# Reading a nanobody interface on glutathione S-transferase Y-2

The target is the C-terminal domain of glutathione S-transferase Y-2 from *Pichia kudriavzevii*, and the binder is a 117-residue nanobody (VHH).

Target sequence: TTEERATNTRWLSFFNSDFVQAAGGYFMGPNDEIKQQSLQTMLSLLEYIDKHLSQSKYFTNNTILTADIFAFQIFAMAKQFGVDFTHYPNVERFTGEVSQHPIIKNM

Starting nanobody: EVQLVESGGGLVQPGRSLTLSCAASGSTVTFSWEGWYRQAPGKQRELVAAISSGGPDYADSVKGRFTISRDNAKNSIYLQMNSLRPEDTALYYCARLASGGIPRLYWGQGTQVTVSS

Predicted starting complex, target first:
Amino acid sequence: TTEERATNTRWLSFFNSDFVQAAGGYFMGPNDEIKQQSLQTMLSLLEYIDKHLSQSKYFTNNTILTADIFAFQIFAMAKQFGVDFTHYPNVERFTGEVSQHPIIKNM
Amino acid sequence: EVQLVESGGGLVQPGRSLTLSCAASGSTVTFSWEGWYRQAPGKQRELVAAISSGGPDYADSVKGRFTISRDNAKNSIYLQMNSLRPEDTALYYCARLASGGIPRLYWGQGTQVTVSS
């Protein structure tokens, strides 16, 4: 729907700006100060994201759109860099469900 | 899909300067965090400089001597290395985190910098 597409655009903007800025600083910060600041920001964003996903199946509610695909992939990258997701059960549920989507499985 | 090509390395005397560049080709991908790593013989790879929307950040070992910059029109990043020392001798790699489309960390092949008298 038009509402779902607008929601998708808002979440995609959030992931491409706020989340990637924090995650990138953790991945590529050249000193401990930047890495630790970025990690704390990313964990705060994950807490916010997890709360949203406790009330919604996907970021756009019932349909997997581009924001959901992007989110899945940046979460997977964060996990590869050692971020602990055990405190974010709704993010883990989301990740498991999206991992089964044909677009992701065919990657 | 995206290829990163470093250039600008070489042999220089201590105290001299070099500028490294890293151009992205084969895509219109936007990068969020971009940086330079180096690896000296027998040492671990270390990140020396990175740039994001929040500006540049540096490792303590190069602060004040190295400057990272970005030219969005050329989709390139640069590392200006001043007051080079023998301990700066290393293979220098660019690494760039894509933010539009699929998030991915891309690496270049490396360019050798040798500082020797």

The site is mostly helical. One stretch of the target presents Asn16, Val20, Gln21, Gly24, Gly25 and Met28, followed by a loop carrying Pro30 and Asn31. Another supplies Phe70, Gln73, Ile74 and Met77. Numbering is sequential along each chain and follows no antibody scheme.

All structures and effects on binding here come from computation, not measurement. Each candidate is made from, and compared with, the best design so far, called the parent.

## 1. E34K/S99E

Binder Glu34, in CDR1, grazes target Met28, while Ser99, in CDR3, lightly touches target Asn16, Val20 and Phe70. Predicted binding is far weaker, and the starting design remains the parent. The candidate has no reliable pose, so its contacts cannot be read. Either the charge reversal at 34 or the new acid beside hydrophobic target residues could be responsible.

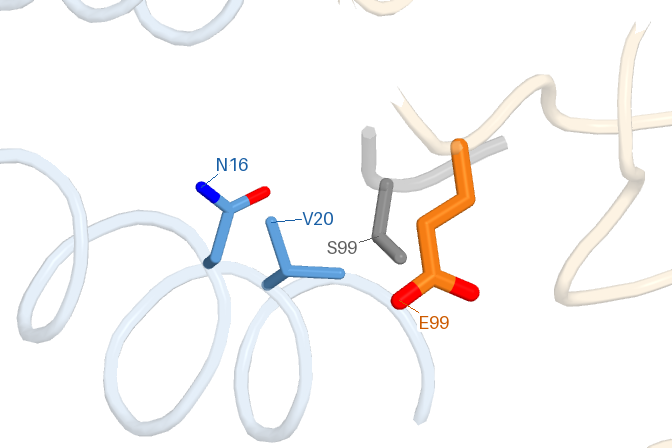
S99E beside target Asn16 and Val20, with the old side chain gray, the new one orange and target residues blue. Each close-up shows one of several predicted models, with close polar atoms joined by dashes; the discussion ignores those that don't recur across predictions.

## 2. S32M

Ser32, in the binder's CDR1, makes only glancing contact with target Val20. The change brings a large predicted loss, with no dependable placement on the target. Since methionine is the only difference, a reasonable inference is that this spot lacks room for a long side chain, or that serine helps shape the loop.

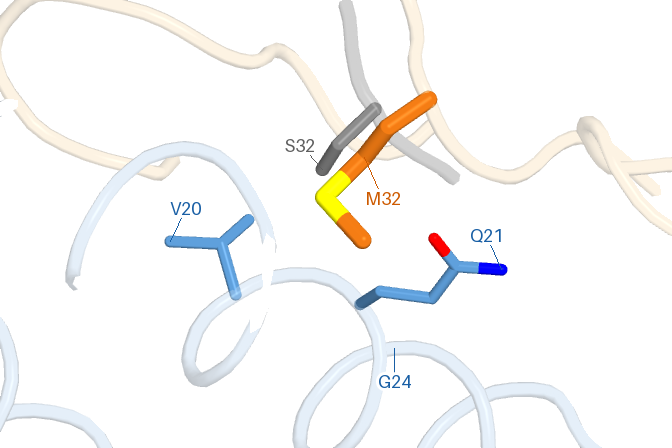
S32M with target Val20, Gln21 and Gly24.

## 3. Y58E/P103S

Binder Tyr58, in CDR2, hydrogen-bonds through its backbone to target Asn31, and Pro103, in CDR3, rests against target Phe70, Gln73 and Ile74. This candidate underperforms badly in silico, and its pose is uncertain. A small polar serine may cover that largely hydrophobic patch poorly, though the new charge at 58 could also contribute.

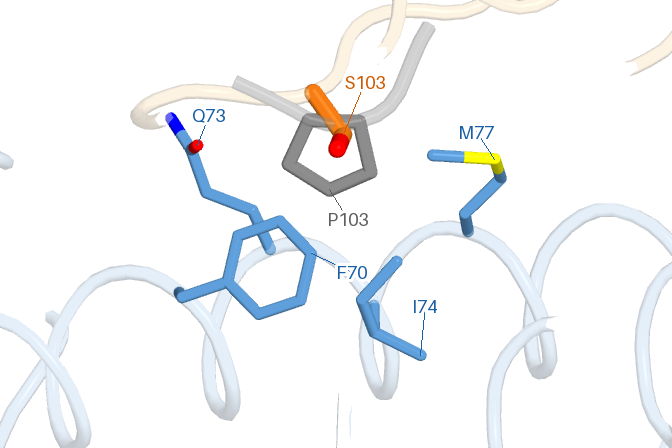
P103S with target Phe70, Gln73, Ile74 and Met77.

## 4. A59M/S99F

Binder Ala59 just reaches target Pro30, and Ser99 brushes target Asn16, Val20 and Phe70. The result is expected to be a much weaker binder. No convincing complex emerges. Both changes put bulky side chains where small ones sat, so crowding is plausible at either position.

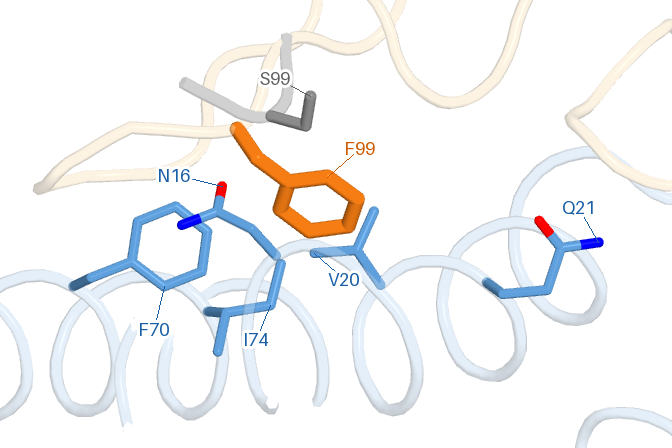
S99F, laid onto the parent's pose, with target Asn16, Val20, Gln21, Phe70 and Ile74.

## 5. G54D/D57N

In the binder's CDR2, Gly54 skims target Gln21, while Asp57 lies against target Pro30 and Ile34. The predicted loss is large, leaving no trustworthy contacts to inspect. Glycine allows backbone turns that other residues resist, so replacing it may distort the loop, but the loss of charge at 57 cannot be ruled out.

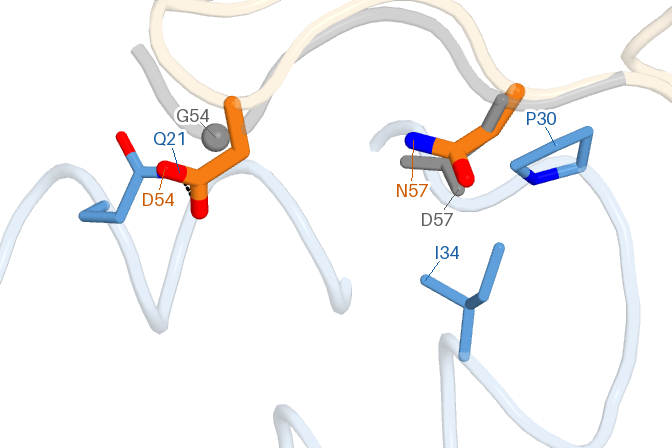
G54D and D57N with target Gln21, Pro30 and Ile34.

## 6. S32K/S99R

Both binder serines lightly touch target Val20, and Ser99 also reaches target Asn16 and Phe70. In silico, the candidate falls far below its parent, and its position on the target is unresolved. Lysine may share methionine's difficulty at 32, so this result says little about arginine at 99.

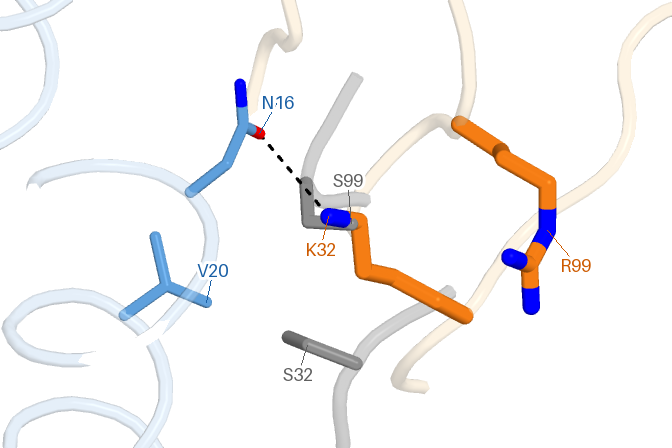
S32K and S99R with target Asn16 and Val20.

## 7. I102F/P103V

Binder Ile102 sits against target Gln73 and Met107, and Pro103 against target Phe70, Gln73 and Ile74. Predicted binding is stronger, and both changes pass into the new parent.

Val103 keeps proline's partners, reaches target Met77 and makes a backbone hydrogen bond to target Gln73. Binder Ser99 also settles against target Phe70, whereas Phe102 only grazes target Phe70 and Gln73. Valine offers a branched hydrophobic side chain and the backbone NH that proline lacks, making it a plausible source of the gain, although the paired change prevents assigning credit.

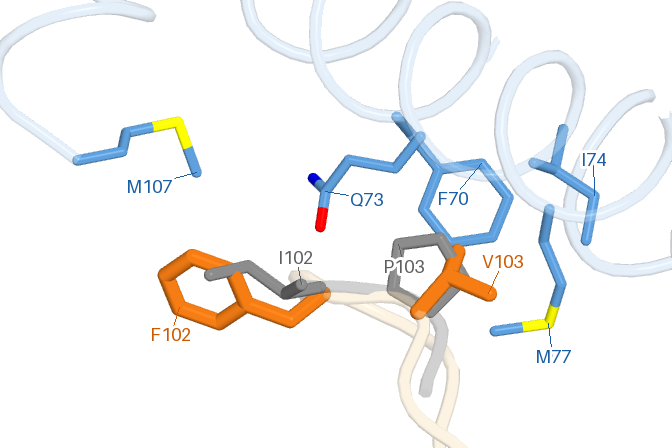
I102F and P103V with target Phe70, Gln73, Ile74, Met77 and Met107.

## 8. W33Q/V103Y

Binder Trp33 lies across target Gln21, Gly24, Gly25 and Met28 and hydrogen-bonds to the Gln21 backbone. Binder Val103 covers target Phe70, Gln73, Ile74 and Met77. A large predicted loss follows, without a credible pose. Glutamine may cover too little of the helix, tyrosine may be too big for valine's place, or both.

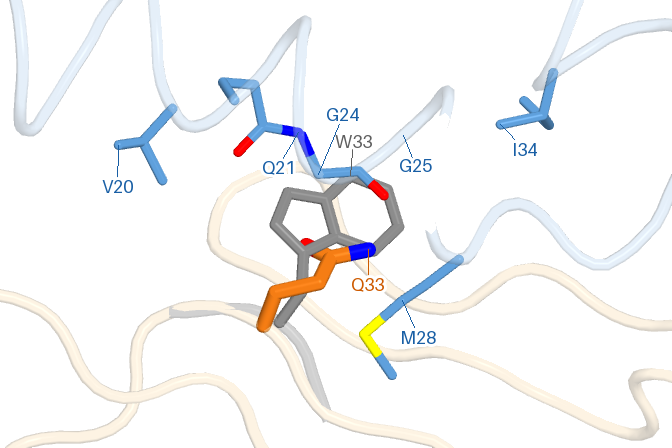
W33Q, laid onto the parent's pose, with target Val20, Gln21, Gly24, Gly25, Met28 and Ile34.

## 9. Y58L

Binder Tyr58 meets target Asn31 through a backbone hydrogen bond. Predicted binding is essentially unchanged, and the parent keeps tyrosine. Leu58 makes the same bond, which suggests that the aromatic ring is dispensable because the main chain supplies the contact.

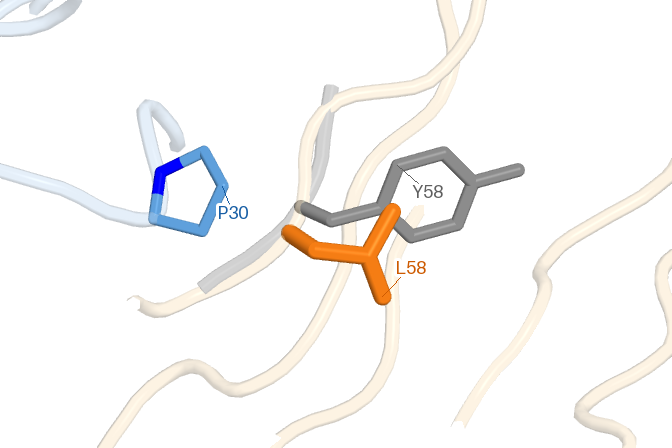
Y58L beside target Pro30.

## 10. S32G/S53R

Binder Ser32 brushes target Val20, and Ser53 hydrogen-bonds to target Gln21. This candidate is expected to be a far weaker binder.

Gly32 has no consistent contact, and Arg53 merely skims Gln21 without the bond. Binder Phe31 now leans on target Val20 and Phe70, but CDR3 gives up contacts: Ser99 with target Phe70, Val103 with target Met77, and the Gly100 backbone bond to target Asn16. The interface seems to shift, perhaps from arginine's bulk or glycine's flexibility.

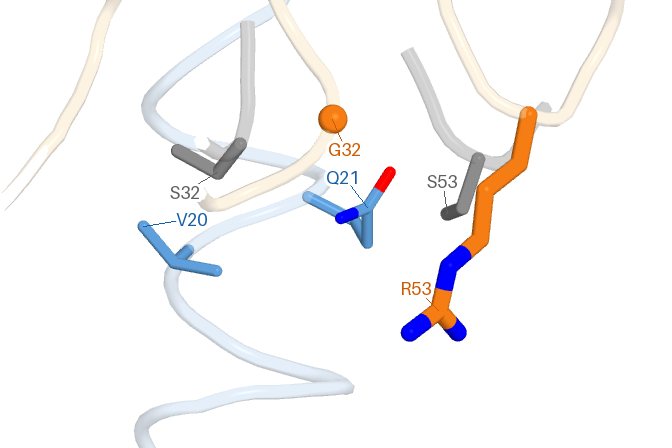
S32G and S53R with target Val20 and Gln21.

## 11. W33I

Binder Trp33 spans the target helix from Gln21 to Met28 and bonds to its backbone. With this single change, predicted binding is much weaker and no reliable pose remains. Target Gly24 and Gly25 lack side chains, leaving a flat surface that probably suits a broad indole ring. Isoleucine offers neither that face nor the ring's hydrogen-bond donor.

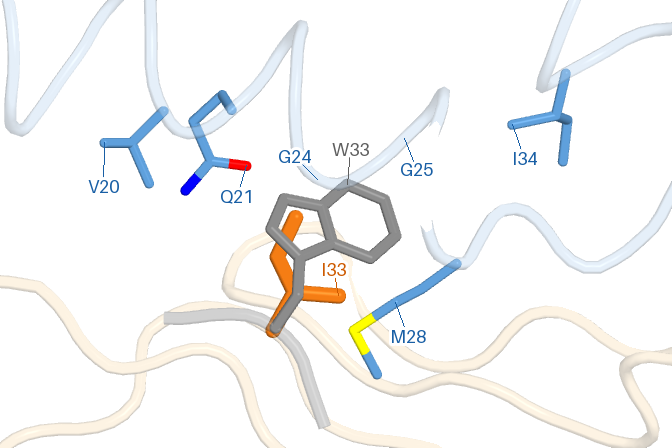
W33I with target Val20, Gln21, Gly24, Gly25, Met28 and Ile34.

## 12. V103L/R104D

Binder Val103 nestles among target Phe70, Gln73, Ile74 and Met77, while Arg104 only just reaches Met77. The candidate underperforms in silico and is set aside.

Leu103 keeps the hydrophobic partners but loses both packing and the backbone bond with target Gln73. Asp104 makes no lasting contact, and binder Ser99 loses its packing against target Phe70. The longer leucine may displace the loop, although the charge reversal could also matter.

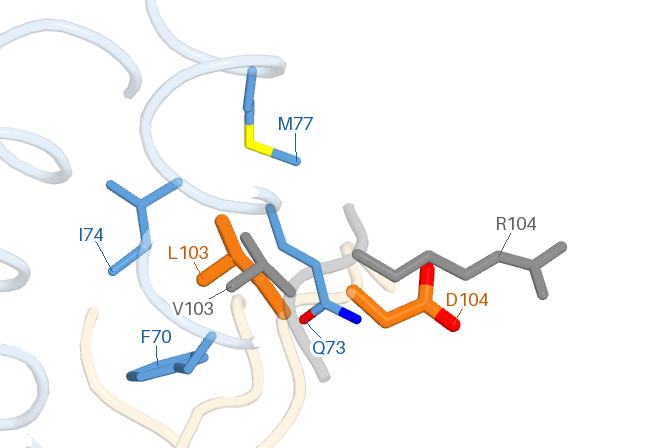
V103L and R104D with target Phe70, Gln73, Ile74 and Met77.

## 13. S99T/L105E

In this parent, Ser99 rests against target Val20 and Phe70, and Leu105 against target Met28. The pair of changes gives a large predicted loss and an uncertain binding mode. Glutamate is probably a poor substitute for leucine beside a hydrophobic methionine, but threonine's effect cannot be separated out.

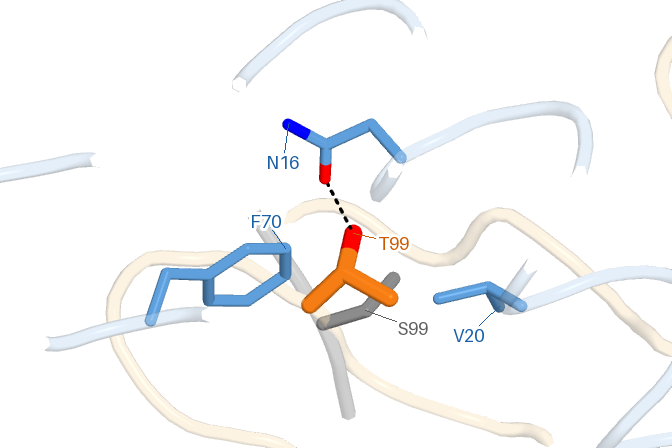
S99T with target Asn16, Val20 and Phe70.

## 14. E34S/F102I

Binder Glu34 lightly touches target Met28, as Phe102 does target Phe70 and Gln73. The candidate outperforms its parent in silico and replaces it, carrying Ser34 and the restored Ile102 alongside Val103.

Ser34 still only grazes Met28, Ile102 brushes target Gln73 and Met107, and binder Gly100 loses its backbone bond to target Asn16. These contacts do not explain the gain. Removing a charge near Met28 might help, but neither change is tested alone.

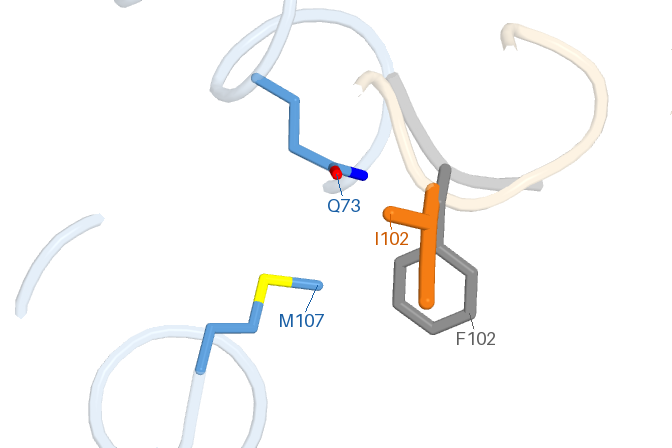
F102I with target Gln73 and Met107.

## 15. S99K

Binder Ser99 lies against target Val20 and Phe70. The change yields a predicted gain, and Lys99 joins the parent.

Lysine keeps the Phe70 contact and hydrogen-bonds to the backbone of target Asn16. Binder Gly100 regains its own bond to Asn16, and Leu97 now meets target Phe27. Lysine's hydrocarbon stem probably suits the aromatic ring while its amine reaches a polar partner. The earlier losses involving position 99 all included a second change and came from other parents, so they do not show that serine is required.

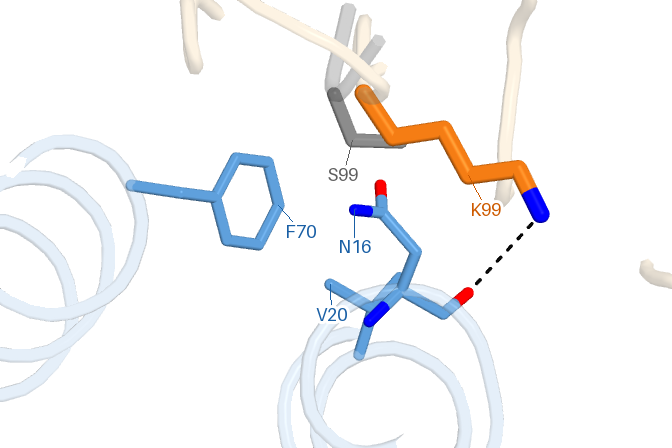
S99K with target Asn16, Val20 and Phe70.

## 16. W33Y/G54A

Binder Trp33 covers the helix around target Gly24 and Gly25 and bonds to the backbone of target Gln21, a residue that binder Gly54 also skims. Predicted binding is far weaker, with no well-defined complex. Tyrosine, though aromatic, may not match tryptophan's shape and bonding geometry, and alanine may strain the CDR2 turn.

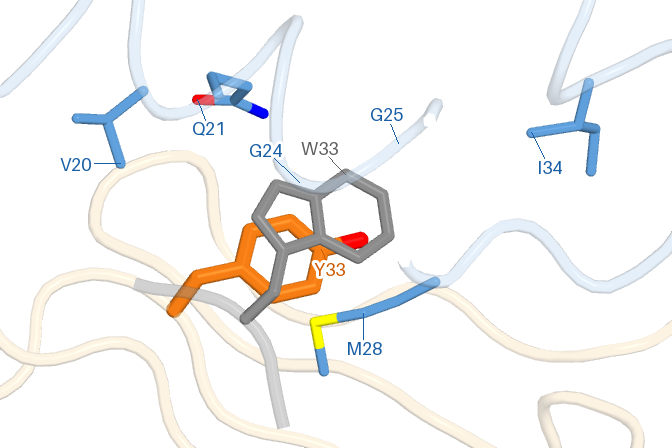
W33Y with target Val20, Gln21, Gly24, Gly25, Met28 and Ile34.

## 17. G100D

Binder Gly100 hydrogen-bonds through its backbone to target Asn16. The candidate is expected to be a weaker binder, so glycine stays. Asp100 keeps that bond and adds a side-chain bond to Asn16, so the contacts alone do not account for the loss. Restricting the loop or stripping water from the carboxylate may cost more than the bond returns.

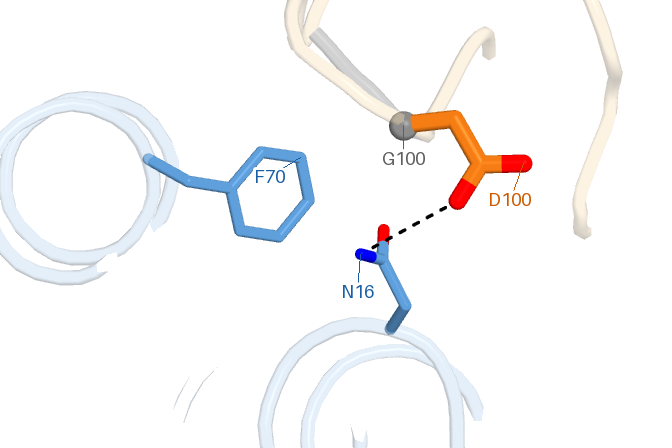
G100D with target Asn16 and Phe70.

## 18. A50F/V103W

Binder Ala50 sits against target Pro30, while Val103 contacts target Phe70, Gln73, Ile74 and Met77. In silico, this candidate underperforms by a wide margin and cannot be placed reliably. Both changes put large rings where small side chains already meet the target, so overcrowding at either site is a likely cause.

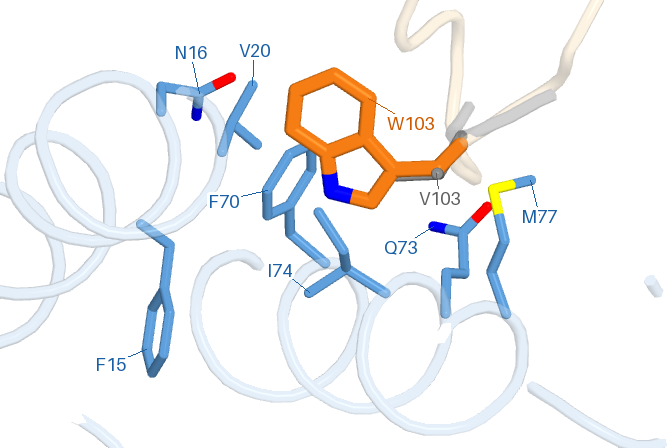
V103W, laid onto the parent's pose, with target Phe15, Asn16, Val20, Phe70, Gln73, Ile74 and Met77.

## What the predictions favor

The best design is candidate 15, which differs from the start by E34S/S99K/P103V and is expected to be a much stronger binder.

Final nanobody: EVQLVESGGGLVQPGRSLTLSCAASGSTVTFSWSGWYRQAPGKQRELVAAISSGGPDYADSVKGRFTISRDNAKNSIYLQMNSLRPEDTALYYCARLAKGGIVRLYWGQGTQVTVSS

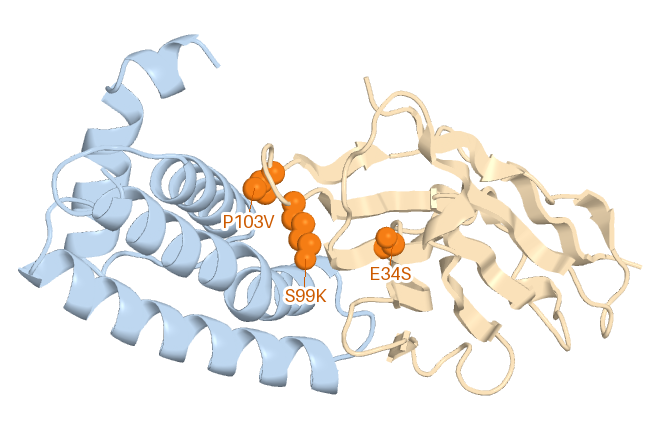
The final complex, with the target pale blue, the binder pale orange and side chains that differ from the start shown as orange spheres.

The predictions favor tryptophan at binder position 33, lying over target Gly24 and Gly25 and bonding to the Gln21 backbone. In CDR3, they favor a compact hydrophobic residue such as valine at 103, which meets target Phe70, Ile74 and Met77 while its backbone bonds to Gln73. Lysine suits position 99, bridging target Phe70 and Asn16. Binder Gly100 and Gly101 add backbone bonds to target Asn16 and Gln73, respectively.

Around this core, binder Ser52 and Ser53 offer small polar partners to target Gln21. Binder Leu47, Ala50, Leu97 and Leu105 provide nonpolar cover for the target's Phe27 to Pro30 stretch and Met77, and Asp57 rests against target Pro30 and Ile34. Binder position 58 bonds through its backbone and accepts either tyrosine or leucine.

The clearest changes to avoid, each tested alone, are W33I, S32M and G100D. Paired changes argue more tentatively against large rings at binder positions 50 and 103, replacing Ser53 or Gly54, and placing charges beside target Met28. Overall, the predictions favor side chains that fit the available space and appear to preserve loop shape, and an added hydrogen bond does not by itself ensure a gain.